Side-chain replacements in a minibinder against a YbhB/YbcL family protein

The target was a YbhB/YbcL family Raf kinase inhibitor-like protein from Pseudomonadota.

Target sequence: MISRIIGKLLRGRRAGDRHLLWNELPPSPGEATLRLASPAFEDGMPMPRRFAGKGVGDNVSPAFSWSGVPAHAAELVMVMEDPDAPLRRPFVHLIASIPQPVPGGLGEGALSAEGGAPGITYGLSTFRKPGYSGPRALVAHGPHRYLFQLYALAQPSGIRPGAKREEMVPALDGKIIARGRLCGYFERT

Starting binder sequence: SEDEKVGFDDLAEEVLALYAFTKDLARKSKDSGKRKVYEELVKMQDEALKKLYKAIKDKASEEEIEKLKKVLRQVVRKSVRELLRLAQ

The predicted pose of the binder on its target:
Amino acid sequence: MISRIIGKLLRGRRAGDRHLLWNELPPSPGEATLRLASPAFEDGMPMPRRFAGKGVGDNVSPAFSWSGVPAHAAELVMVMEDPDAPLRRPFVHLIASIPQPVPGGLGEGALSAEGGAPGITYGLSTFRKPGYSGPRALVAHGPHRYLFQLYALAQPSGIRPGAKREEMVPALDGKIIARGRLCGYFERT
Amino acid sequence: SEDEKVGFDDLAEEVLALYAFTKDLARKSKDSGKRKVYEELVKMQDEALKKLYKAIKDKASEEEIEKLKKVLRQVVRKSVRELLRLAQ
Repeated sequence: MISRIIGKLLRGRRAGDRHLLWNELPPSPGEATLRLASPAFEDGMPMPRRFAGKGVGDNVSPAFSWSGVPAHAAELVMVMEDPDAPLRRPFVHLIASIPQPVPGGLGEGALSAEGGAPGITYGLSTFRKPGYSGPRALVAHGPHRYLFQLYALAQPSGIRPGAKREEMVPALDGKIIARGRLCGYFERT
Repeated sequence: SEDEKVGFDDLAEEVLALYAFTKDLARKSKDSGKRKVYEELVKMQDEALKKLYKAIKDKASEEEIEKLKKVLRQVVRKSVRELLRLAQ
């Protein structure tokens, strides 16, 4: 199929890690480490197909648990990126502003722009859509990493509905007091 | 069909990836004949993408958005055929 031909043509091309939000926001002195986990997959292991995007899986966001969020955190921001997409920059799958108080995690499906957990503000994926957009790794391109990044902020980010990825560095820079990440893999052959 | 149910989202990554790839070919190619073809493909892809994104931003009807997605698919198919031809 056409997608497979494109995937094969582009096998040697990947955005890489340089422009991950994680790497565009160097850690500050005194910044804490938070632990981000999912009961659905281990860090560095495959994501179940159920969490893949529409037409591949059910486009349901995984459940998450986290710990180590400082008590004075005003906001959590989650950003999901695919640095293995054959683009100049990582493919953005989620931008979510999670208000306090939040429990130590989110249930499955909580990151849906419609019908998910209340109070979450969504920026736009590379598909120009709010909410979780699951992995759809280019067919025949090899495995892709999906990096879930969680940032605890000392003060509000100012992220508004429809915020773009380009707004994340100025929105978070200087405000991060803890961060953590979780990496899942997905491949379509 | 399953392809119709999946819609634009299925093709979004390969479309953006092909666009980035074709632009790199146009920039890097030392063969002036091939470079002209790559530049024409970039122009076609760019126009189709811009029209679709504008229609989505302007909240155009589902029918109009689907017509623009079909045009984008045609441009993608043409682009792949030309890229394979030039690789021979």

All structures and changes in binding were predicted by computation, and none was checked by measurement.

The first candidate, D9E, was predicted to be equivalent to the starting binder, which remained the parent sequence (the best design so far). In helix 1, both D9 and E9 formed a salt bridge with target K129 and a backbone hydrogen bond to target R136. The longer glutamate also rested against target F127 and K129, with no evident benefit.

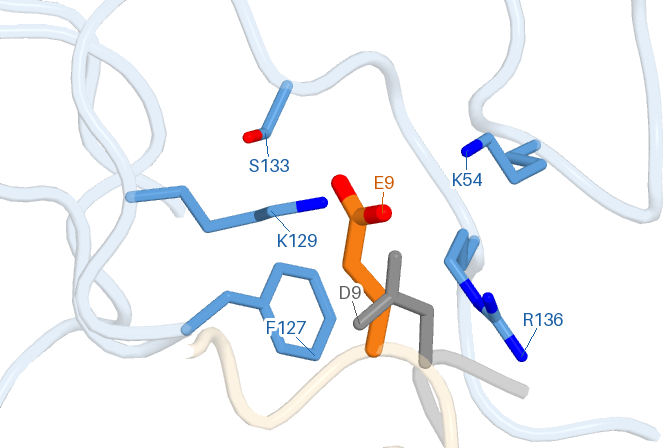
D9E near target F127, K129 and R136, with the old side chain in gray, the new one in orange and target residues in blue. Only one of the repeated predictions is pictured each time, with dashes for its possible hydrogen bonds; the discussion ignores those that don't recur across predictions.

For E13R/F21D, binding was expected to fall sharply. In the parent sequence, E13 lay against target F91 and L138, close to the like-charged D82, while F21 covered target L10 and R13. The candidate could not be placed reliably, so its contacts were unknown. Exchanging an aromatic ring for a short acid may have cost nonpolar packing, but the charge reversal could also have contributed.

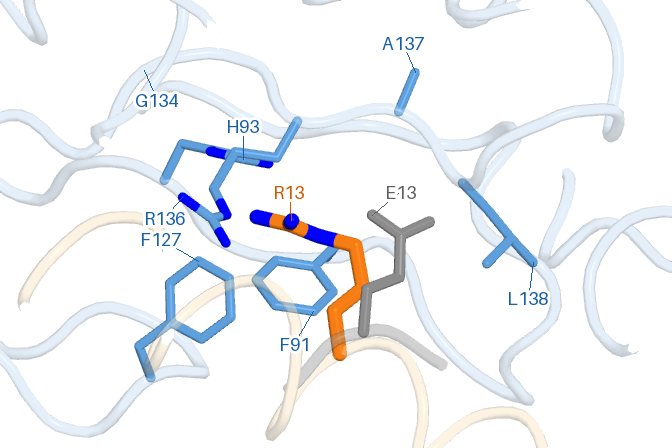
E13R, overlaid on the earlier design's pose, near target F91, R136 and L138.

The A17M/A20L variant was modelled as a worse binder than the parent sequence. In helix 1, A17 had touched target P86, and methionine reached target F91 as well. Position 20 traded marginal contact with target R13 and P86 for marginal contact with L87. The binder shifted, separating its A12 from target F127 and its E14 from target I6, which suggested that the bulkier pair fitted the original pose poorly.

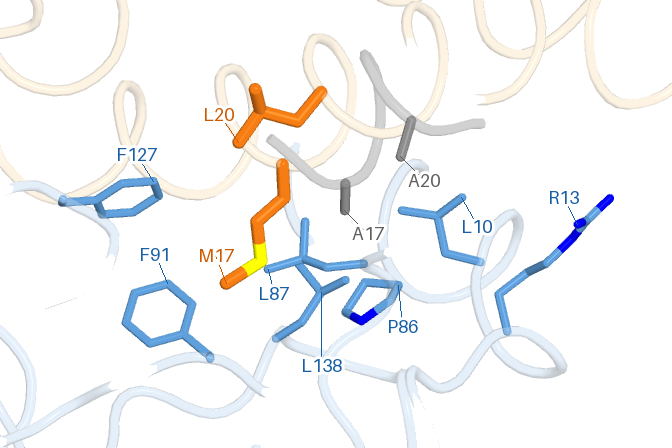
A17M/A20L near target R13, P86, L87 and F91.

It seemed from the prediction that A17I/L18M bound less strongly than the parent sequence. Isoleucine extended the contact with target P86 to L87 and L138, and M18 met target I6, whereas L18 had only grazed target L10. Binder E14 lost its contact with target I6. The added nonpolar contact thus brought no net gain, and neither replacement could be singled out.

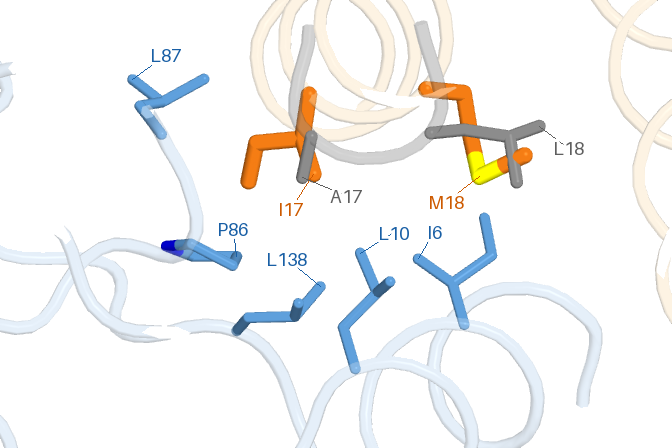
A17I/L18M beside target I6, L10, P86, L87 and L138.

Against the parent sequence, R27K/L84I was computed to be equivalent. Lysine kept a positive charge near target R88, as arginine had. In helix 3, L84 had skimmed target I5 and L9, and I84 skimmed only I5. Both replacements largely preserved the local chemistry, and neither was retained.

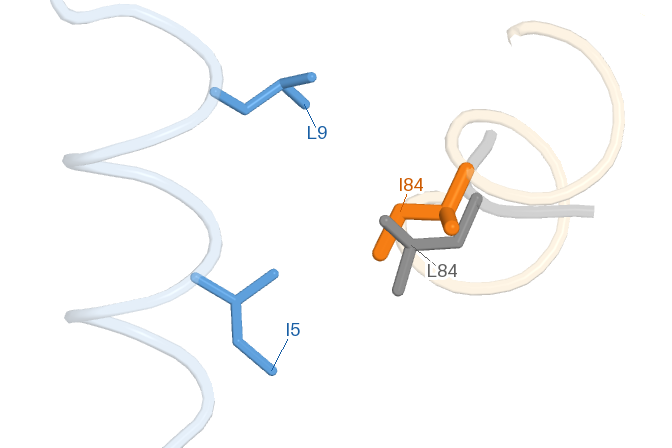
L84I beside target I5 and L9.

For A17F/A20S, binding was expected to rise, and this candidate became the parent sequence. Where A17 had met only target P86, the phenylalanine ring lay across a nonpolar patch of target A85, P86, L87, F91 and L138. S20 formed a hydrogen bond to target R13, which alanine had scarcely reached. Binder E13 and L16 also gained contacts with target F127 and L87, respectively. Either the packing or the hydrogen bond could have accounted for the gain.

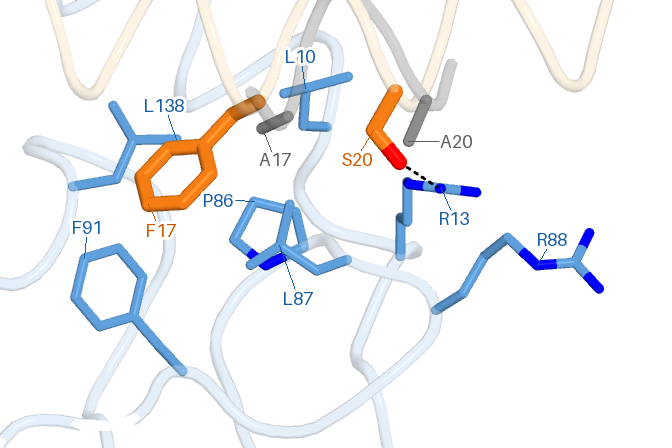
A17F/A20S among target R13, P86, L87, F91 and L138.

The F17I variant was predicted to be a far worse binder than the new parent sequence. Isoleucine kept target P86, L87 and L138 but lost A85 and F91, and binder L16 parted from target L87. A side chain branched close to the backbone may have fitted this patch less well than a flat ring.

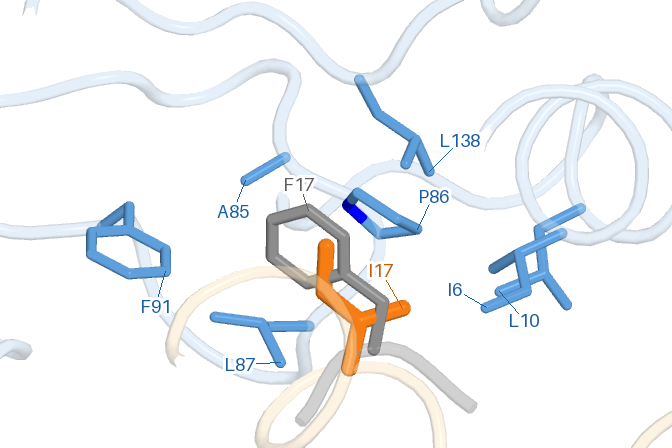
F17I facing target A85, P86, L87, F91 and L138.

In the model, D24T appeared to bind about as strongly as the parent sequence, and it was not carried forward. D24, in helix 1, had formed salt bridges with target R13 and R88. Threonine replaced these with a hydrogen bond to R13, suggesting that a small polar group could substitute for the charge.

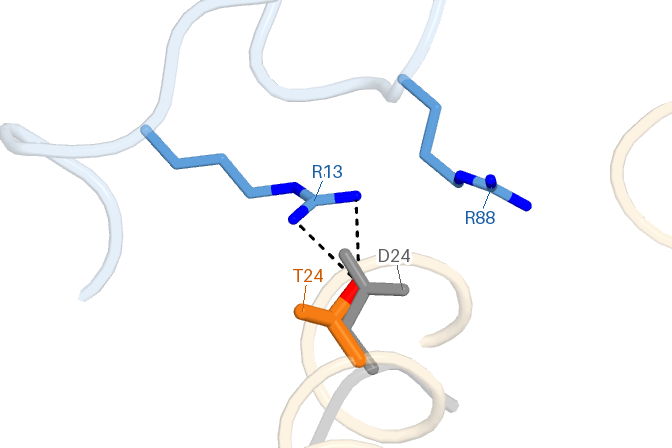
D24T beside target R13 and R88.

Compared with the parent sequence, F17M was predicted to be weaker. Methionine retained target P86, L87, F91 and L138 and lost A85. Its flexible chain may have been more costly to hold in place than the ring.

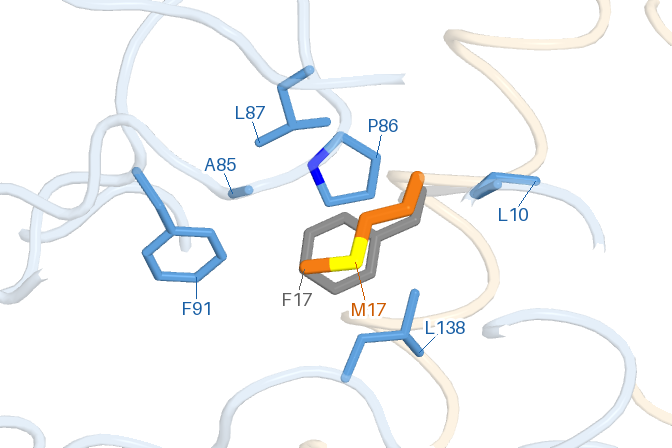
F17M facing target A85, P86, L87, F91 and L138.

For F17A, binding was expected to hold, and the parent sequence stayed unchanged. Alanine kept only target P86 from the patch covered by the ring, so the extent of contact did not explain why it fared better than isoleucine or methionine. This candidate differed from the starting binder only by A20S, which pointed to the serine as an important part of the earlier gain. Here S20 also touched target L87.

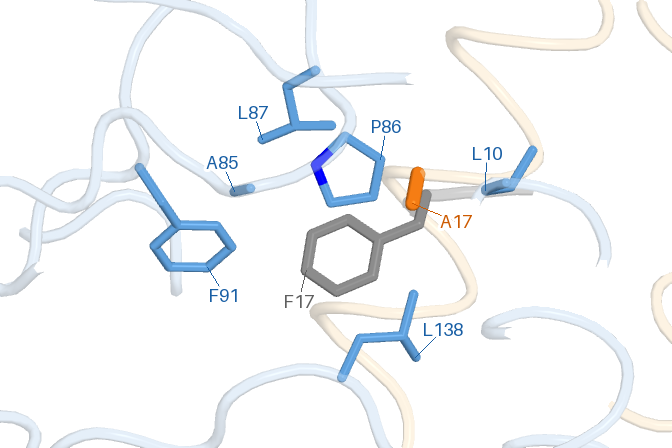
F17A facing target A85, P86, L87, F91 and L138.

The R27W variant was modelled to be as good a binder as the parent sequence and was not retained. Tryptophan removed a positive charge from beside target R88 but found no stable contact of its own. Neither this nor a new salt bridge between binder E4 and target K54 yielded a net advantage.

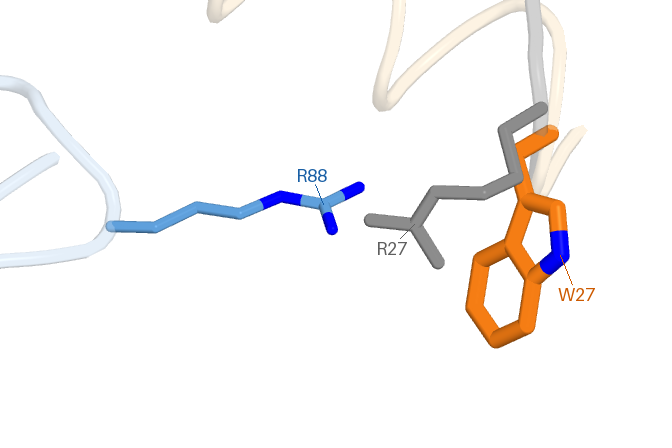
R27W near target R88.

Tried again with F17 and S20 present, D9E seemed in the prediction to bind more strongly than the parent sequence, and it was carried forward. In this background, D9 made only a backbone hydrogen bond to target R136, whereas E9 lay against target K54 and R136. Binder D10 gained a salt bridge with target R188, and binder L18 met target I6. The longer acid may have reached this basic region better, although its earlier neutral result indicated a dependence on the surrounding sequence.

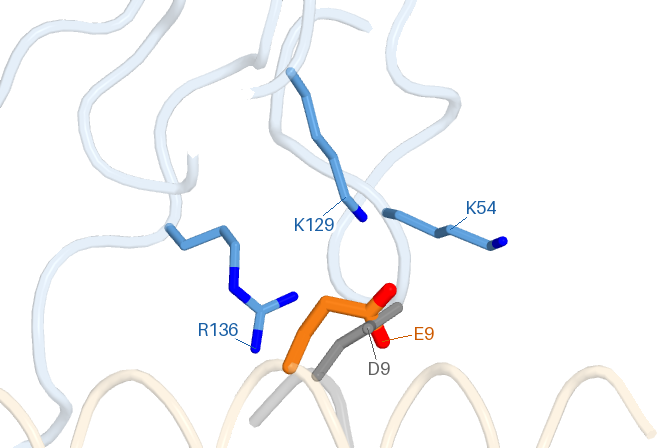
D9E near target K54, K129 and R136.

Relative to the updated parent sequence, D24Y was computed to be far weaker. Tyrosine leaned on target R13 but gave up the salt bridges to R13 and R88, and binder R27 came close to the like-charged target R13. Since threonine had been tolerated, loss of charge alone was an unlikely cause. The bulk of the ring, with no compensating hydrogen bond, was more plausible.

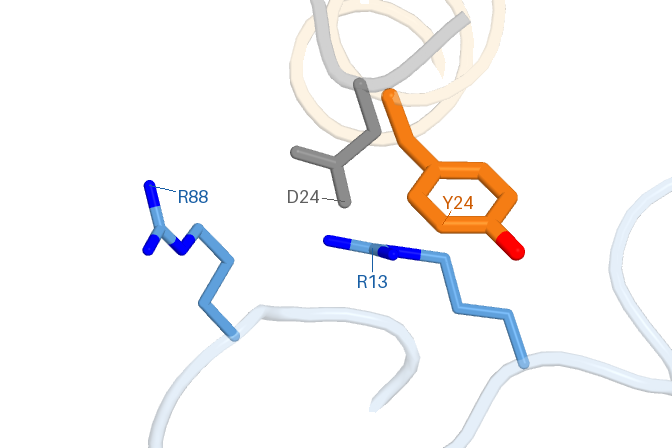
D24Y beside target R13 and R88.

For F21W/R77L, binding was expected to fall steeply. W21 touched target L9, L10 and R13, as F21 had, and L77 in helix 3 touched target I2, as R77 had. These unchanged partners did not explain the loss. The binder shifted, perhaps to accommodate the larger ring, but the effects of the two replacements were not separated.

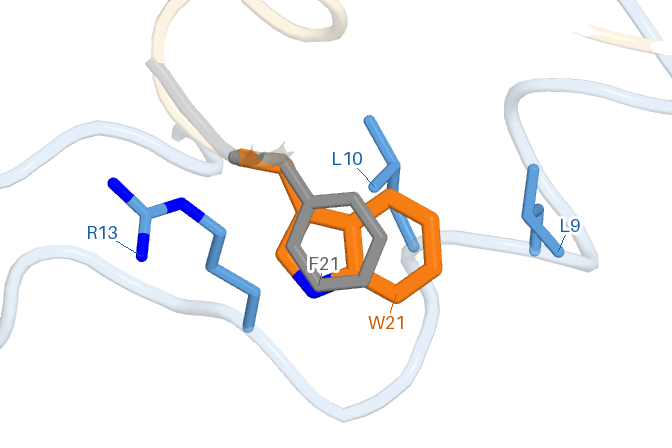
F21W against target L9, L10 and R13.

The F21E variant was predicted to be a far worse binder than the parent sequence. Glutamate still touched target L10 and R13 and added a salt bridge with R13, but it lost L9. Binder D10 also parted from target R188, and binder L18 from target I6. The new charge pair apparently could not make up for removing a nonpolar ring from beside the target's leucines.

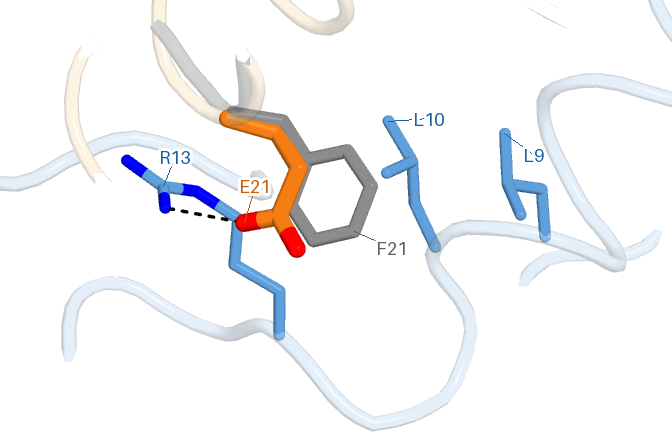
F21E against target L9, L10 and R13.

It appeared from the model that L52I bound more strongly than the parent sequence, and the replacement was kept. L52, in helix 2, had made no lasting contact with the target, whereas isoleucine settled against target F127. Binder I56 joined it there, binder Y53 met target R128, and binder D3 formed a hydrogen bond to the backbone of target I2. The altered branching may have seated helix 2 more closely against the target's F127 loop.

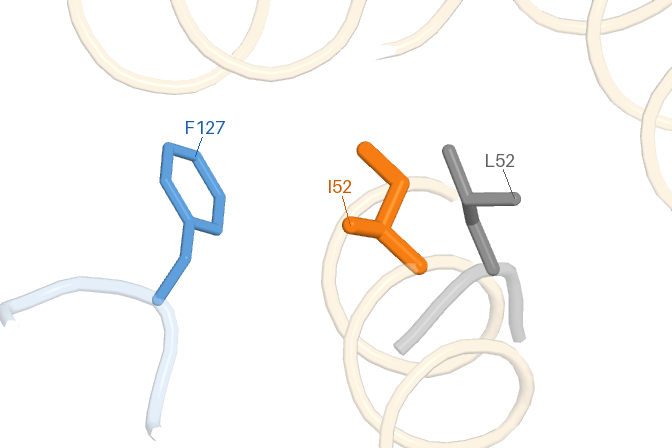
L52I beside target F127, with the old binder overlaid on the new pose.

The best design overall carried D9E/A17F/A20S/L52I. It was predicted to bind far more strongly than the starting binder, and its interface was modelled with confidence.

Final binder sequence: SEDEKVGFEDLAEEVLFLYSFTKDLARKSKDSGKRKVYEELVKMQDEALKKIYKAIKDKASEEEIEKLKKVLRQVVRKSVRELLRLAQ

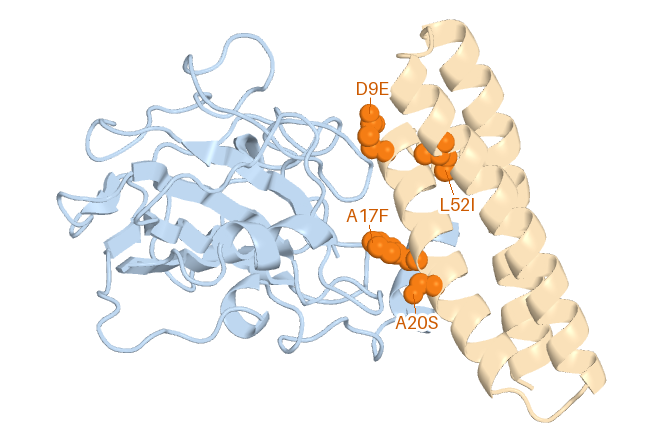
The final complex, with the target in pale blue, the binder in pale orange and side chains that differ from the start as orange spheres.

Taken together, the predictions favored an interface carried mainly by binder helix 1. They preferred phenylalanine at position 21 against target L9, L10 and R13, serine at position 20 within hydrogen-bonding reach of target R13, and a small polar residue, aspartate or threonine, at position 24. Position 17, facing the target's P86 patch, accepted phenylalanine or alanine. Once F17 and S20 were present, glutamate was favored at position 9 beside target K54 and R136, and isoleucine at position 52 added support from helix 2 on target F127. Position 27 tolerated the replacements tried.

The predictions disfavored isoleucine or methionine at binder position 17, an acid at position 21 and tyrosine at position 24. E13R, L18M, A20L, F21W and R77L appeared only in pairs predicted to be weaker, so their individual effects remained uncertain. Across the series, side-chain shape and context were better guides to predicted binding than added contact alone.